# A minibinder against a DinB-like domain-containing protein

The starting design was a 66-residue minibinder that lay against its target, a DinB-like domain-containing protein, using an N-terminal loop and two helices. All structures and effects on binding described here came from computation, not experiment.

Target sequence: MDALDILRDLASRPRAAADALREHLNPVSLNARPGGHDNSVAWLLWHTGREIDVQLADLTRDEQLWTSHGYADRFALGPLGDTVGYGHTPDEARRIVIEDGRGLLEYVDAALAAIDAHLAMVTVEDLEDVIDEQWDPPITRGARLVSILDDAIQHLAQAAYALGMPLGD

Starting design: RKRRFAPFLPTIAFQFGADDDQIDRAVRRYLDVLSALGDDDLTAEEAREDIRAVWRYFDRLARGER

A model of the two together, with the target as the first chain:
């Protein structure tokens, strides 16, 4: 078992987590903000797709799926949807409203499939490539991939937790 | 000073938004994690700057900038 095998196992976990949400999403549960939090399930799934998509596109020098596969137009969130969500004010977070839960999971699945495709194209040695010198320490390909997947796992867990909360309080 | 990219910083930057109370909590969490890793050199203001740098970094990536 090498580092790529470990990364493939790690990548399988957000895929399974996203799949488990499928039958629990509807327009009400998707856009609810249980406990008065500003970040709905829709926000969490949108953010998950966005953070994978933008970071992988930067890593591979490809166009983001958000634009190339029509997700920006499909969700029609305007300029706010074109962001990733970091630093959202409460009002900005509340404006991420998506009723198309099936489409949103398609986007997350497509982003995770693009991770799998990238892992199939690289060697273990490639994981040590420095891909961003602006940070301390400099970011390697492997470190970026771990960060992408870690963020996805955490946000999908938040979505699952929020779906289990009472919606009417 | 180069921006620090600890494995947890993107998560911290997300969990706490842009209002003053949330930023103060994010700063405390970031400094606590750095301290647990043996790094006590960052001031609260420098930590705040690192969090905002993460926000700007993702905004650049969203626009396709390198």
């Amino acid at each position: 078992m090498d580092a790529l095998d470990i990364l493939r196992d790690l990548a399988s976990r957000p895929r399974a987590a996203a799949d488990a949400l499928r039958e629990h999403l509807n327009p009400v549960s998707l856009n609810a903000r249980p406990g008065g939090h500003d970040n709905s399930v829709a926000w969490l799934l949108w953010h998950t797709g966005r953070e994978i998509d933008v970071q992988l596109a930067d890593l591979t020098r490809d166009e983001q799926l958000w634009t190339s596969h029509g997700y920006a137009d499909r969700f029609a969130l305007g300029p706010l949807g074109d962001t990733v969500g970091y630093g959202h004010t409460p009002d900005e977070a509340r404006r991420i409203v998506i009723e198309d839960g099936r489409g949103l999971l398609e986007y997350v699945d497509a982003a995770l499939a693009a991770i799998d495709a990238h892992l199939a194209m690289v060697t273990v040695e490639d994981l040590e490539d420095v891909i961003d010198e602006q940070w301390d320490p400099p970011i390697t390909r492997g470190a970026r991939l771990v960060s992408i997947l870690d963020d996805a796992i955490q946000h999908l867990a938040q979505a699952a937790y929020a779906l289990g909360m009472p919606l009417g309080d | 000073r180069k921006r620090r990219f600890a494995p947890f910083l993107p998560t911290i930057a997300f969990q706490f938004g842009a209002d003053d109370d949330q930023i103060d909590r994010a700063v405390r969490r970031y400094l606590d994690v750095l301290s647990a890793l043996g790094d006590d050199d960052l001031t609260a203001e420098e930590a705040r700057e690192d969090i905002r740098a993460v926000w700007r970094y993702f905004d650049r990536l969203a626009r396709g900038e390198r």

The binder's N-terminal loop ran along target Trp135 and Asp136, forming backbone hydrogen bonds with the latter. Helix 1 placed Phe14 against target Trp43, Tyr86 and His155. On helix 3, Phe58 met target Gln55, Val84 and Tyr86, while Leu61 met target Val54, Gln55 and Asp58.

Each design was made from, and compared with, the best one so far, called the reference. All substitutions were in the binder.

## Helix 3 and the N-terminal loop

The predicted consequence of p.Arg4Met with p.Leu61Met was preserved binding. Binder position 4 only grazed the target with either side chain. Met61 kept leucine's packing against target Val54, Gln55 and Asp58, though the backbone hydrogen bond to target Gln64 was lost. One hydrophobic side chain apparently stood in for another of similar size, and the starting design remained the reference.

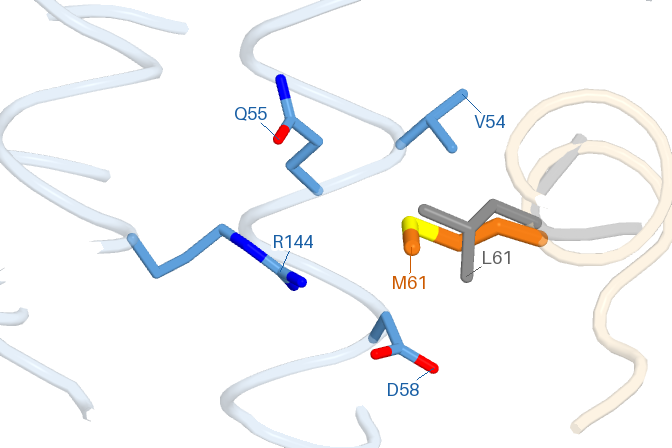
p.Leu61Met near target Val54, Gln55 and Asp58, with the old side chain gray, the new one orange and target residues blue. These views use one predicted model apiece and draw its polar contacts as dashes; the text follows the consensus of the predictions, so the two can differ.

When p.Lys2Arg and p.Phe58Asp were introduced, the prediction was much looser binding. Binder Lys2 had rested on target Trp135 and Asp136, and Phe58 on target Gln55, Val84 and Tyr86. The new design could not be placed reliably and was dropped. Exchanging a packed ring for a small, charged carboxylate seemed the likelier cause, but neither substitution was tested alone.

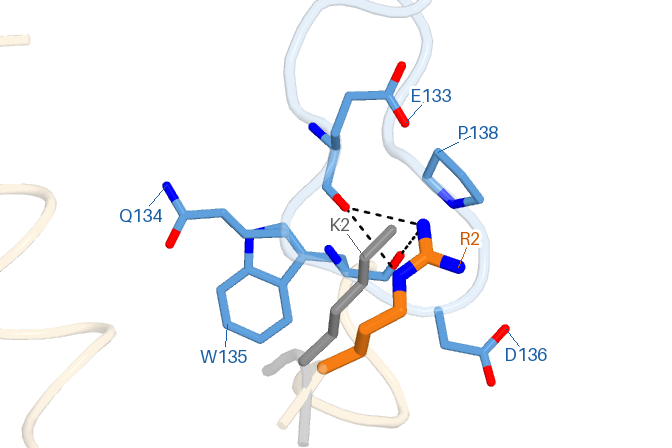
p.Lys2Arg beside target Glu133, Gln134, Trp135 and Asp136.

With p.Phe5Gln in place, the target was expected to be held about equally tightly. Binder Gln5 lost the contact with target Ser147 but kept the packing on target Ile139 and the backbone hydrogen bond to target Asp136. A backbone bond needs no particular side chain, which may explain the tolerance. The reference kept Phe5.

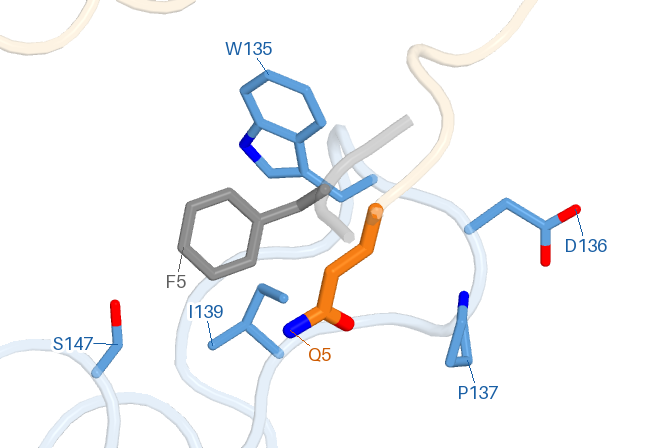
p.Phe5Gln with target Trp135, Asp136, Ile139 and Ser147.

## Around target Trp135 and along helix 3

The computed interface for p.Arg3Pro with p.Ala13Arg was likely better than that of the reference. Binder Pro3 kept arginine's packing on target Trp135 and its backbone bond to target Asp136, perhaps while stiffening the loop. Arg13 lay against target Tyr86 and Asp151, where alanine had only brushed the tyrosine. Binder Lys2 gained a hydrogen bond to the backbone of target Glu133, although Phe5 lost its bond to target Asp136. The two effects could not be separated, and both substitutions were carried forward.

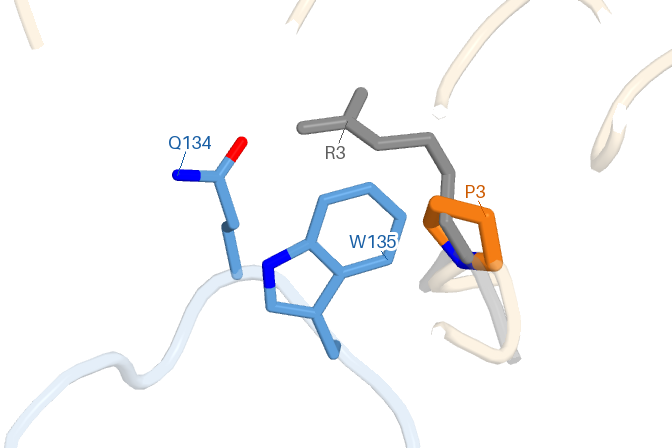
p.Arg3Pro next to target Gln134 and Trp135.

For p.Pro3Met with p.Ala62Tyr, the modelled consequence was greatly weakened binding. Binder Met3 added a backbone bond to target Gln134, but Lys2 lost its bond to target Glu133, and Phe5 came off target Trp135 and Ile139. Binder Tyr62 reached target Asp82 while losing alanine's backbone bond to target Gln64. Either a rearranged loop or extra bulk on helix 3 could have been responsible, and neither change was kept.

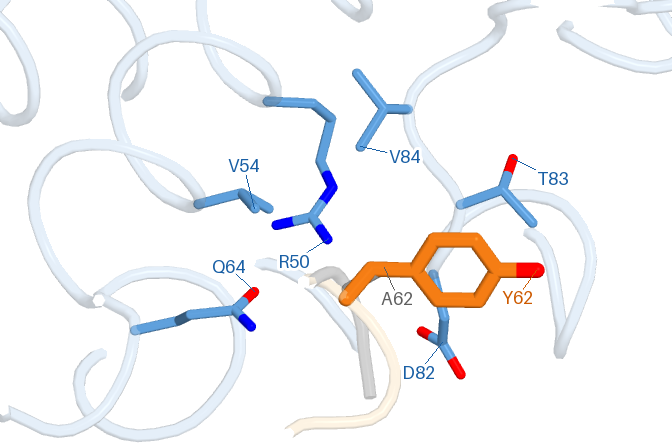
p.Ala62Tyr among target Gln64, Asp82, Thr83 and Val84.

Introducing p.Ala53Leu left predicted binding steady. Binder Ala53 had touched target Trp135, whereas the larger leucine found no lasting contact. Meanwhile, binder Phe5 regained its backbone bond to target Asp136 and packed against target Ala143 and Ser147, possibly offsetting the loss. The reference was unchanged.

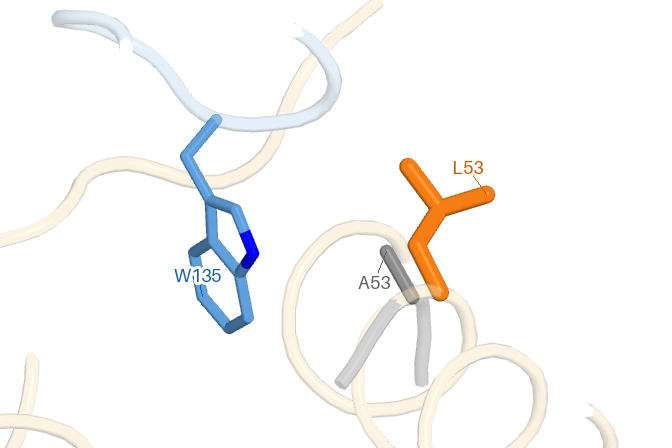
p.Ala53Leu beside target Trp135.

With p.Arg4Tyr and p.Ala53Pro, the target was predicted to be held far more weakly. Binder Tyr4 made only glancing contact where arginine had rested on target Asp136, and Pro53 still met target Trp135. These contacts did not explain so large a loss. Proline lacks the backbone NH that a helix uses for hydrogen bonding, so strain in helix 3 was one possible cause. The pair was discarded.

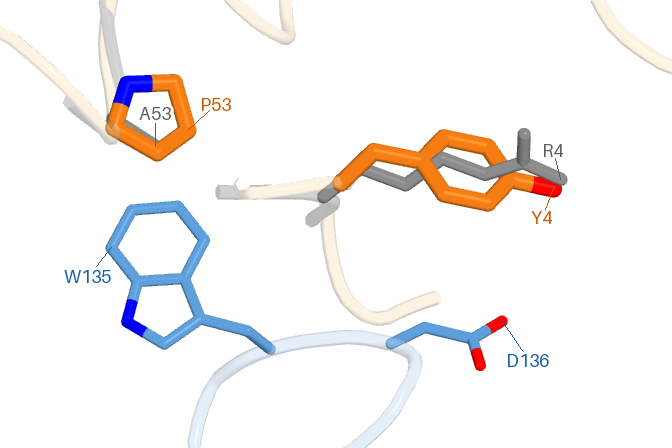
p.Arg4Tyr and p.Ala53Pro with target Trp135 and Asp136.

The modelled interface for p.Pro3Arg with p.Leu61Lys was likely on a par with that of the reference. Binder Arg3 made the same contacts as proline. Lys61 gave up leucine's contacts with target Val54, Gln55 and Gln64 but formed a salt bridge with target Asp58. Charge pairing may have compensated for lost packing. The reference retained Pro3 and Leu61.

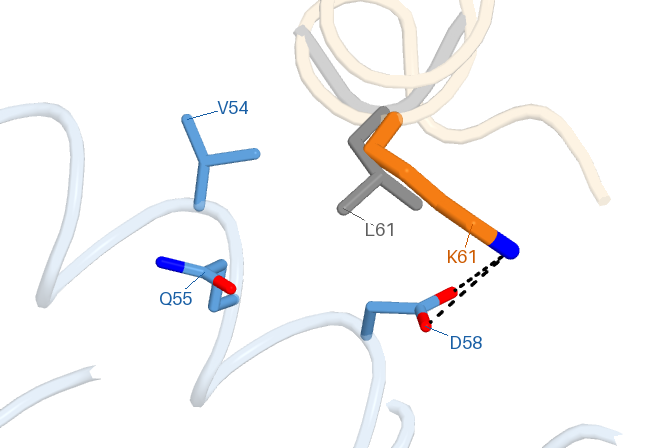
p.Leu61Lys facing target Val54, Gln55 and Asp58.

## Helix 1 and the loop leading into it

The predicted consequence of p.Phe8Gly with p.Arg13Ala was strengthened binding. Binder Phe8 had made no stable contact, and Gly8 only skimmed target Asp150. Ala13 stayed on target Tyr86 but no longer reached target Asp151. The gains appeared nearby: the backbones of binder Pro10 and Thr11 formed hydrogen bonds to target Tyr86 and Asp151, respectively, and Thr11 packed against target Gln154. Removing bulk at one or both positions may have let helix 1 settle against the target. This design became the reference.

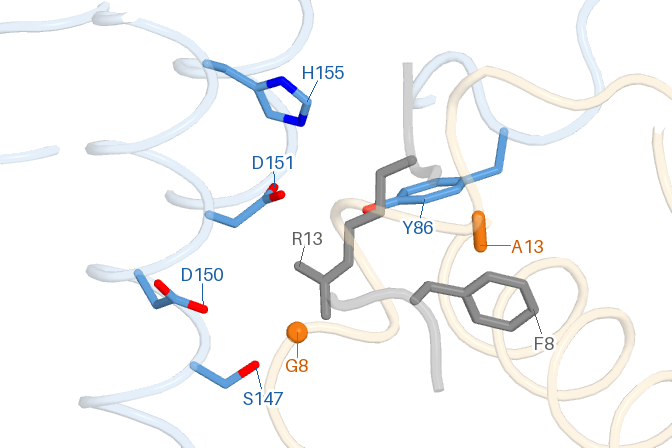
p.Arg13Ala and p.Phe8Gly near target Tyr86, Asp150 and Asp151.

When p.Arg4Gln and p.Phe5Tyr were introduced, computed binding held steady. Binder position 4 again stayed at the margin. Tyr5 preserved the ring's packing on target Trp135 and Ile139 and added packing and a hydrogen bond with target Ser147. The extra bond brought no evident gain in this pairing, and neither substitution was retained.

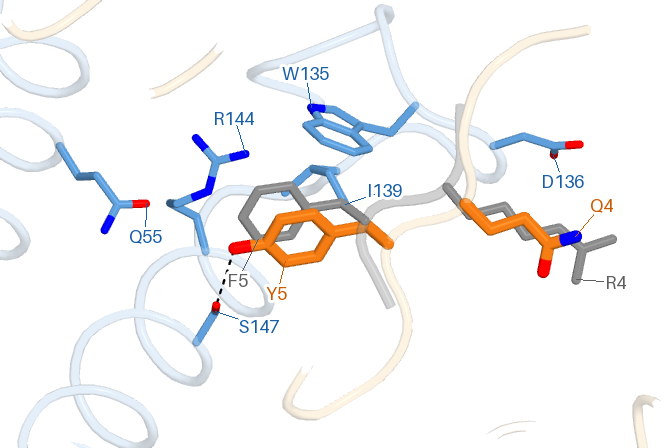
p.Phe5Tyr and p.Arg4Gln with target Trp135, Asp136, Ile139 and Ser147.

With p.Phe5Asp and p.Phe14Tyr, the expected hold on the target was far weaker. No reliable bound arrangement emerged, and the design was set aside. Aspartate put a charge where binder Phe5 had covered target Trp135 and Ile139. Tyrosine added a hydroxyl to a ring already surrounded by target Asn39, Trp43, Tyr86 and His155. The cost could have come from burying a charge, from crowding, or from both.

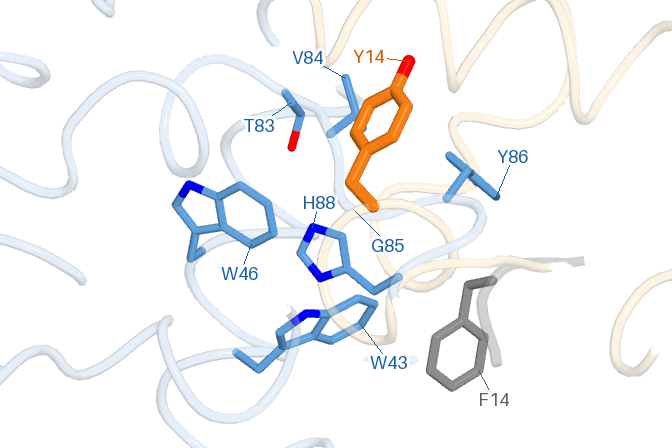
p.Phe14Tyr laid onto the earlier design's pose, near target Trp43, Tyr86 and His88.

The computed interface for p.Phe14Gln was likely better than that of the reference. Binder Gln14 still packed against target Trp43, Tyr86 and His155, exchanged target Asn39 for His47, and formed a hydrogen bond to His155. Binder Thr11 lost its backbone bond to target Asp151. Because the substitution came alone, the gain could be assigned to it, suggesting that this histidine-lined site suited a flexible polar partner better than a phenyl ring. Gln14 was carried forward.

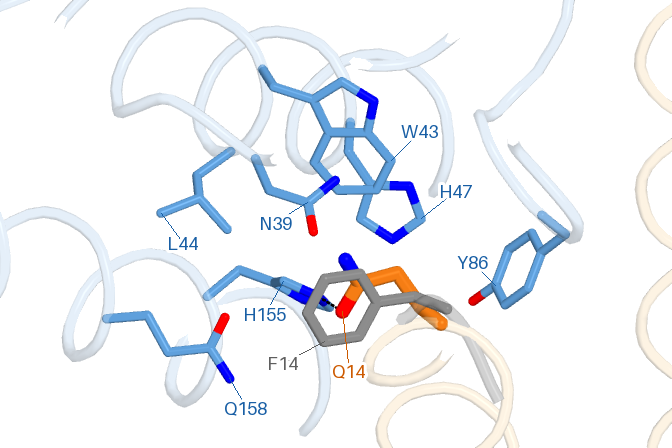
p.Phe14Gln among target Trp43, His47, Tyr86 and His155.

## Helix 3 and the C-terminal tail

The modelled consequence of p.Leu61Val was preserved binding. The shorter binder Val61 lost touch with target Gln55 but kept target Val54 and Asp58, along with the backbone bond to target Gln64. Elsewhere, binder Gly17 gained a backbone bond to target His88, while Arg60 lost its bond to target Gln134. Position 61 again appeared tolerant, and leucine stayed in the reference.

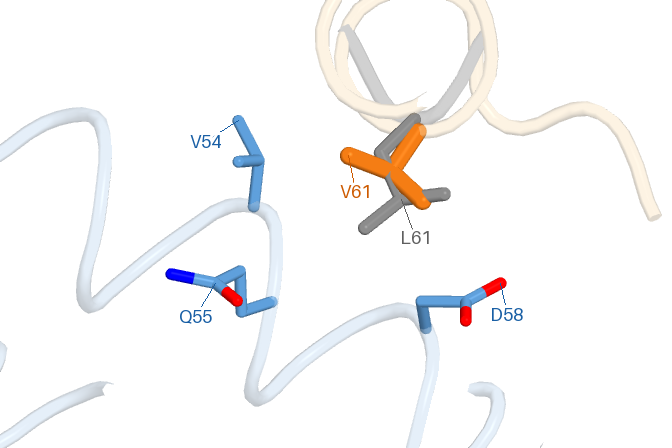
p.Leu61Val beside target Val54, Gln55 and Asp58.

Introducing p.Val54Leu and p.Gly64Gln gave much looser predicted binding. Binder Val54 had touched both target Tyr86 and Trp135, while binder Gly64 had scarcely met the target. Leucine may have fitted poorly between the aromatic residues, or the tail may have needed glycine's backbone freedom. Without a dependable model of the complex, the cause remained open. Both changes were dropped.

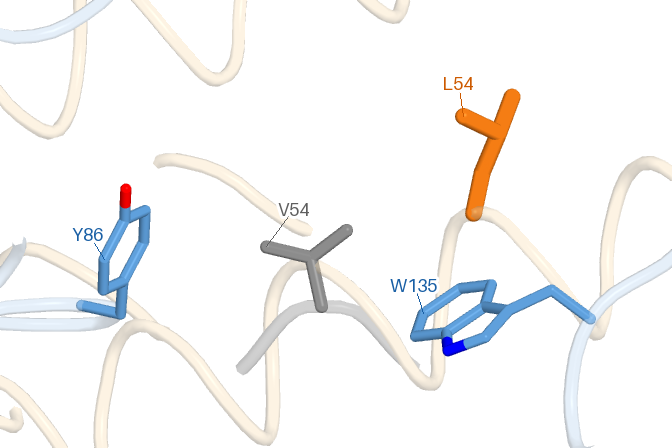
p.Val54Leu laid onto the earlier design's pose, with target Tyr86 and Trp135.

With p.Arg66Trp, the target was predicted to be held much more weakly. Binder Arg66 had lain against target Arg61, so removing a like charge might have seemed helpful. Yet the tryptophan design had no trustworthy placement, and the earlier contacts did not explain why. Arg66 was retained.

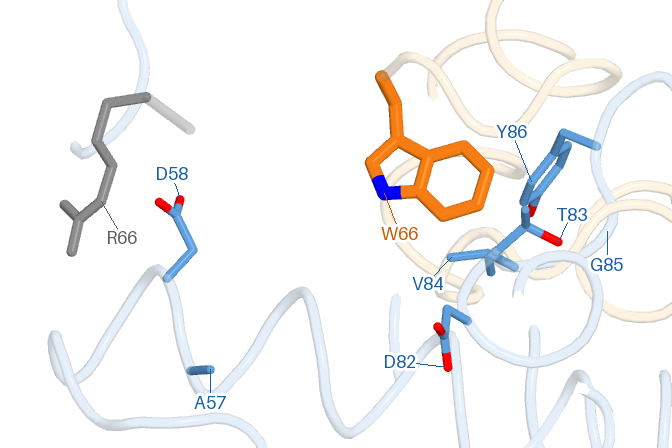
p.Arg66Trp laid onto the earlier design's pose, with target Asp58, Asp82 and Thr83.

The predicted interface for p.Phe5Tyr with p.Phe58Ile was likely far worse than that of the reference. The complex could not be modelled with confidence. Binder Tyr5 had been tolerated earlier beside target Trp135 and Ile139, so suspicion fell on position 58. There, phenylalanine had spanned target Glu51, Val54, Gln55, Val84 and Tyr86, a surface that the shorter, branched isoleucine probably could not cover. The reference stood.

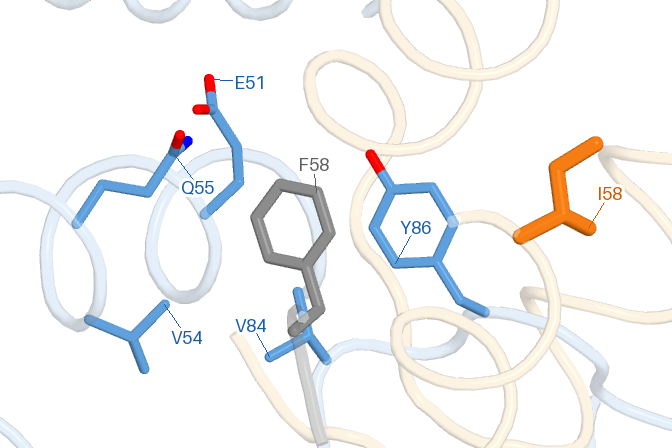
p.Phe58Ile laid onto the earlier design's pose, among target Glu51, Val54, Gln55, Val84 and Tyr86.

## The target helix from Ser147 to His155

For p.Phe5Trp with p.Gln14Ser, the computed consequence was strengthened binding. Binder Trp5 kept the packing on target Trp135 and Ile139 and also reached target Ser147, with which it formed a hydrogen bond. An indole offers both a broad face and an NH donor, which plausibly suited this mixed surface. The smaller Ser14 no longer packed against target Trp43 or His155, but retained the His155 hydrogen bond and the contacts with target His47 and Tyr86. Both entered the reference, with their separate contributions unknown.

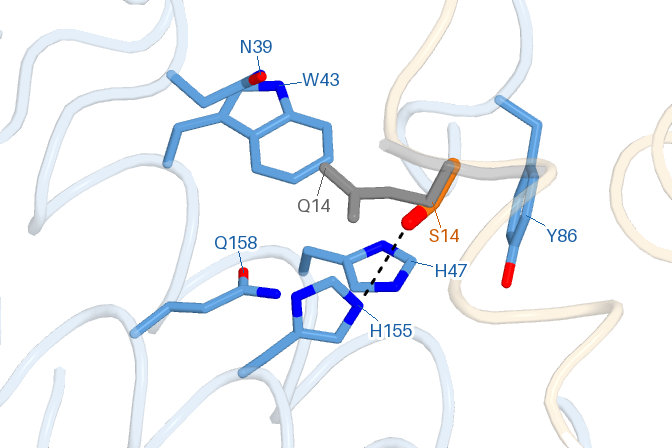
p.Gln14Ser near target Trp43, His47, Tyr86 and His155.

When p.Thr11His and p.Ser14Leu were introduced, the prediction was looser binding. Binder His11 exchanged threonine's hydrogen bond to target Asp151 for one to target Gln154. Leu14 packed more widely, including against target Trp43 and Gly85, but its side chain could not hydrogen-bond to target His155. This fitted a preference for a polar residue at position 14, although the change at position 11 may also have mattered. Neither was kept.

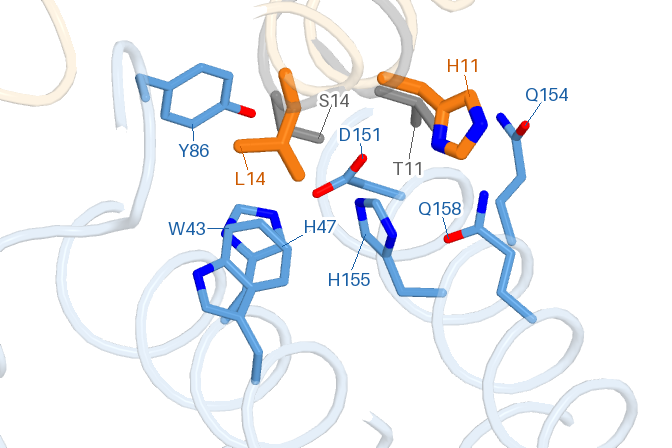
p.Ser14Leu and p.Thr11His with target His47, Asp151, Gln154 and His155.

## The interface as a whole

The best design was the one that introduced Trp5 and Ser14. It differed from the start by p.Arg3Pro, p.Phe5Trp, p.Phe8Gly and p.Phe14Ser, had a confidently modelled interface, and was predicted to bind far better.

Final design: RKPRWAPGLPTIASQFGADDDQIDRAVRRYLDVLSALGDDDLTAEEAREDIRAVWRYFDRLARGER

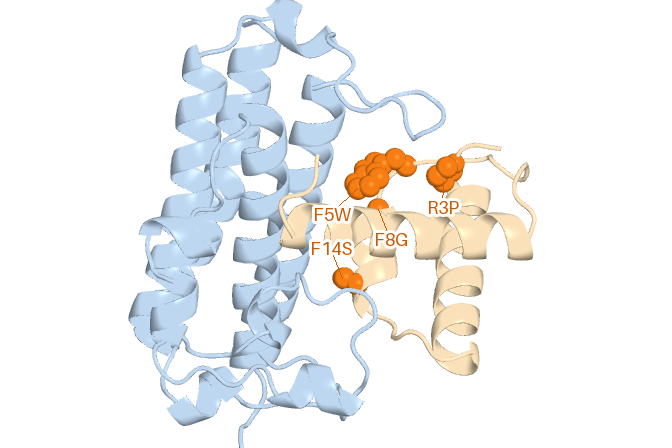
The final complex, with the target pale blue, the binder pale orange and side chains that differ from the start as orange spheres.

The predictions favored a binder that gathered around target Trp135 and Tyr86. In the binder's loop, this meant a backbone bond from position 3 to target Asp136, made by proline or arginine, and tryptophan at position 5, although phenylalanine, tyrosine and glutamine also served there. Along helix 1, they favored glutamine or serine at position 14, bonded to target His155, accompanied by Thr11 and small residues at positions 8 and 13. On helix 3, they favored keeping the compact Val54 and the aromatic Phe58, while position 61 accepted leucine, methionine, valine or lysine.

The predictions disfavored tryptophan at binder position 66. On the less certain evidence of paired substitutions, they also argued against aspartate at position 5, leucine or tyrosine at 14, proline at 53, loss of the ring at 58, and added bulk at 54, 62 or 64.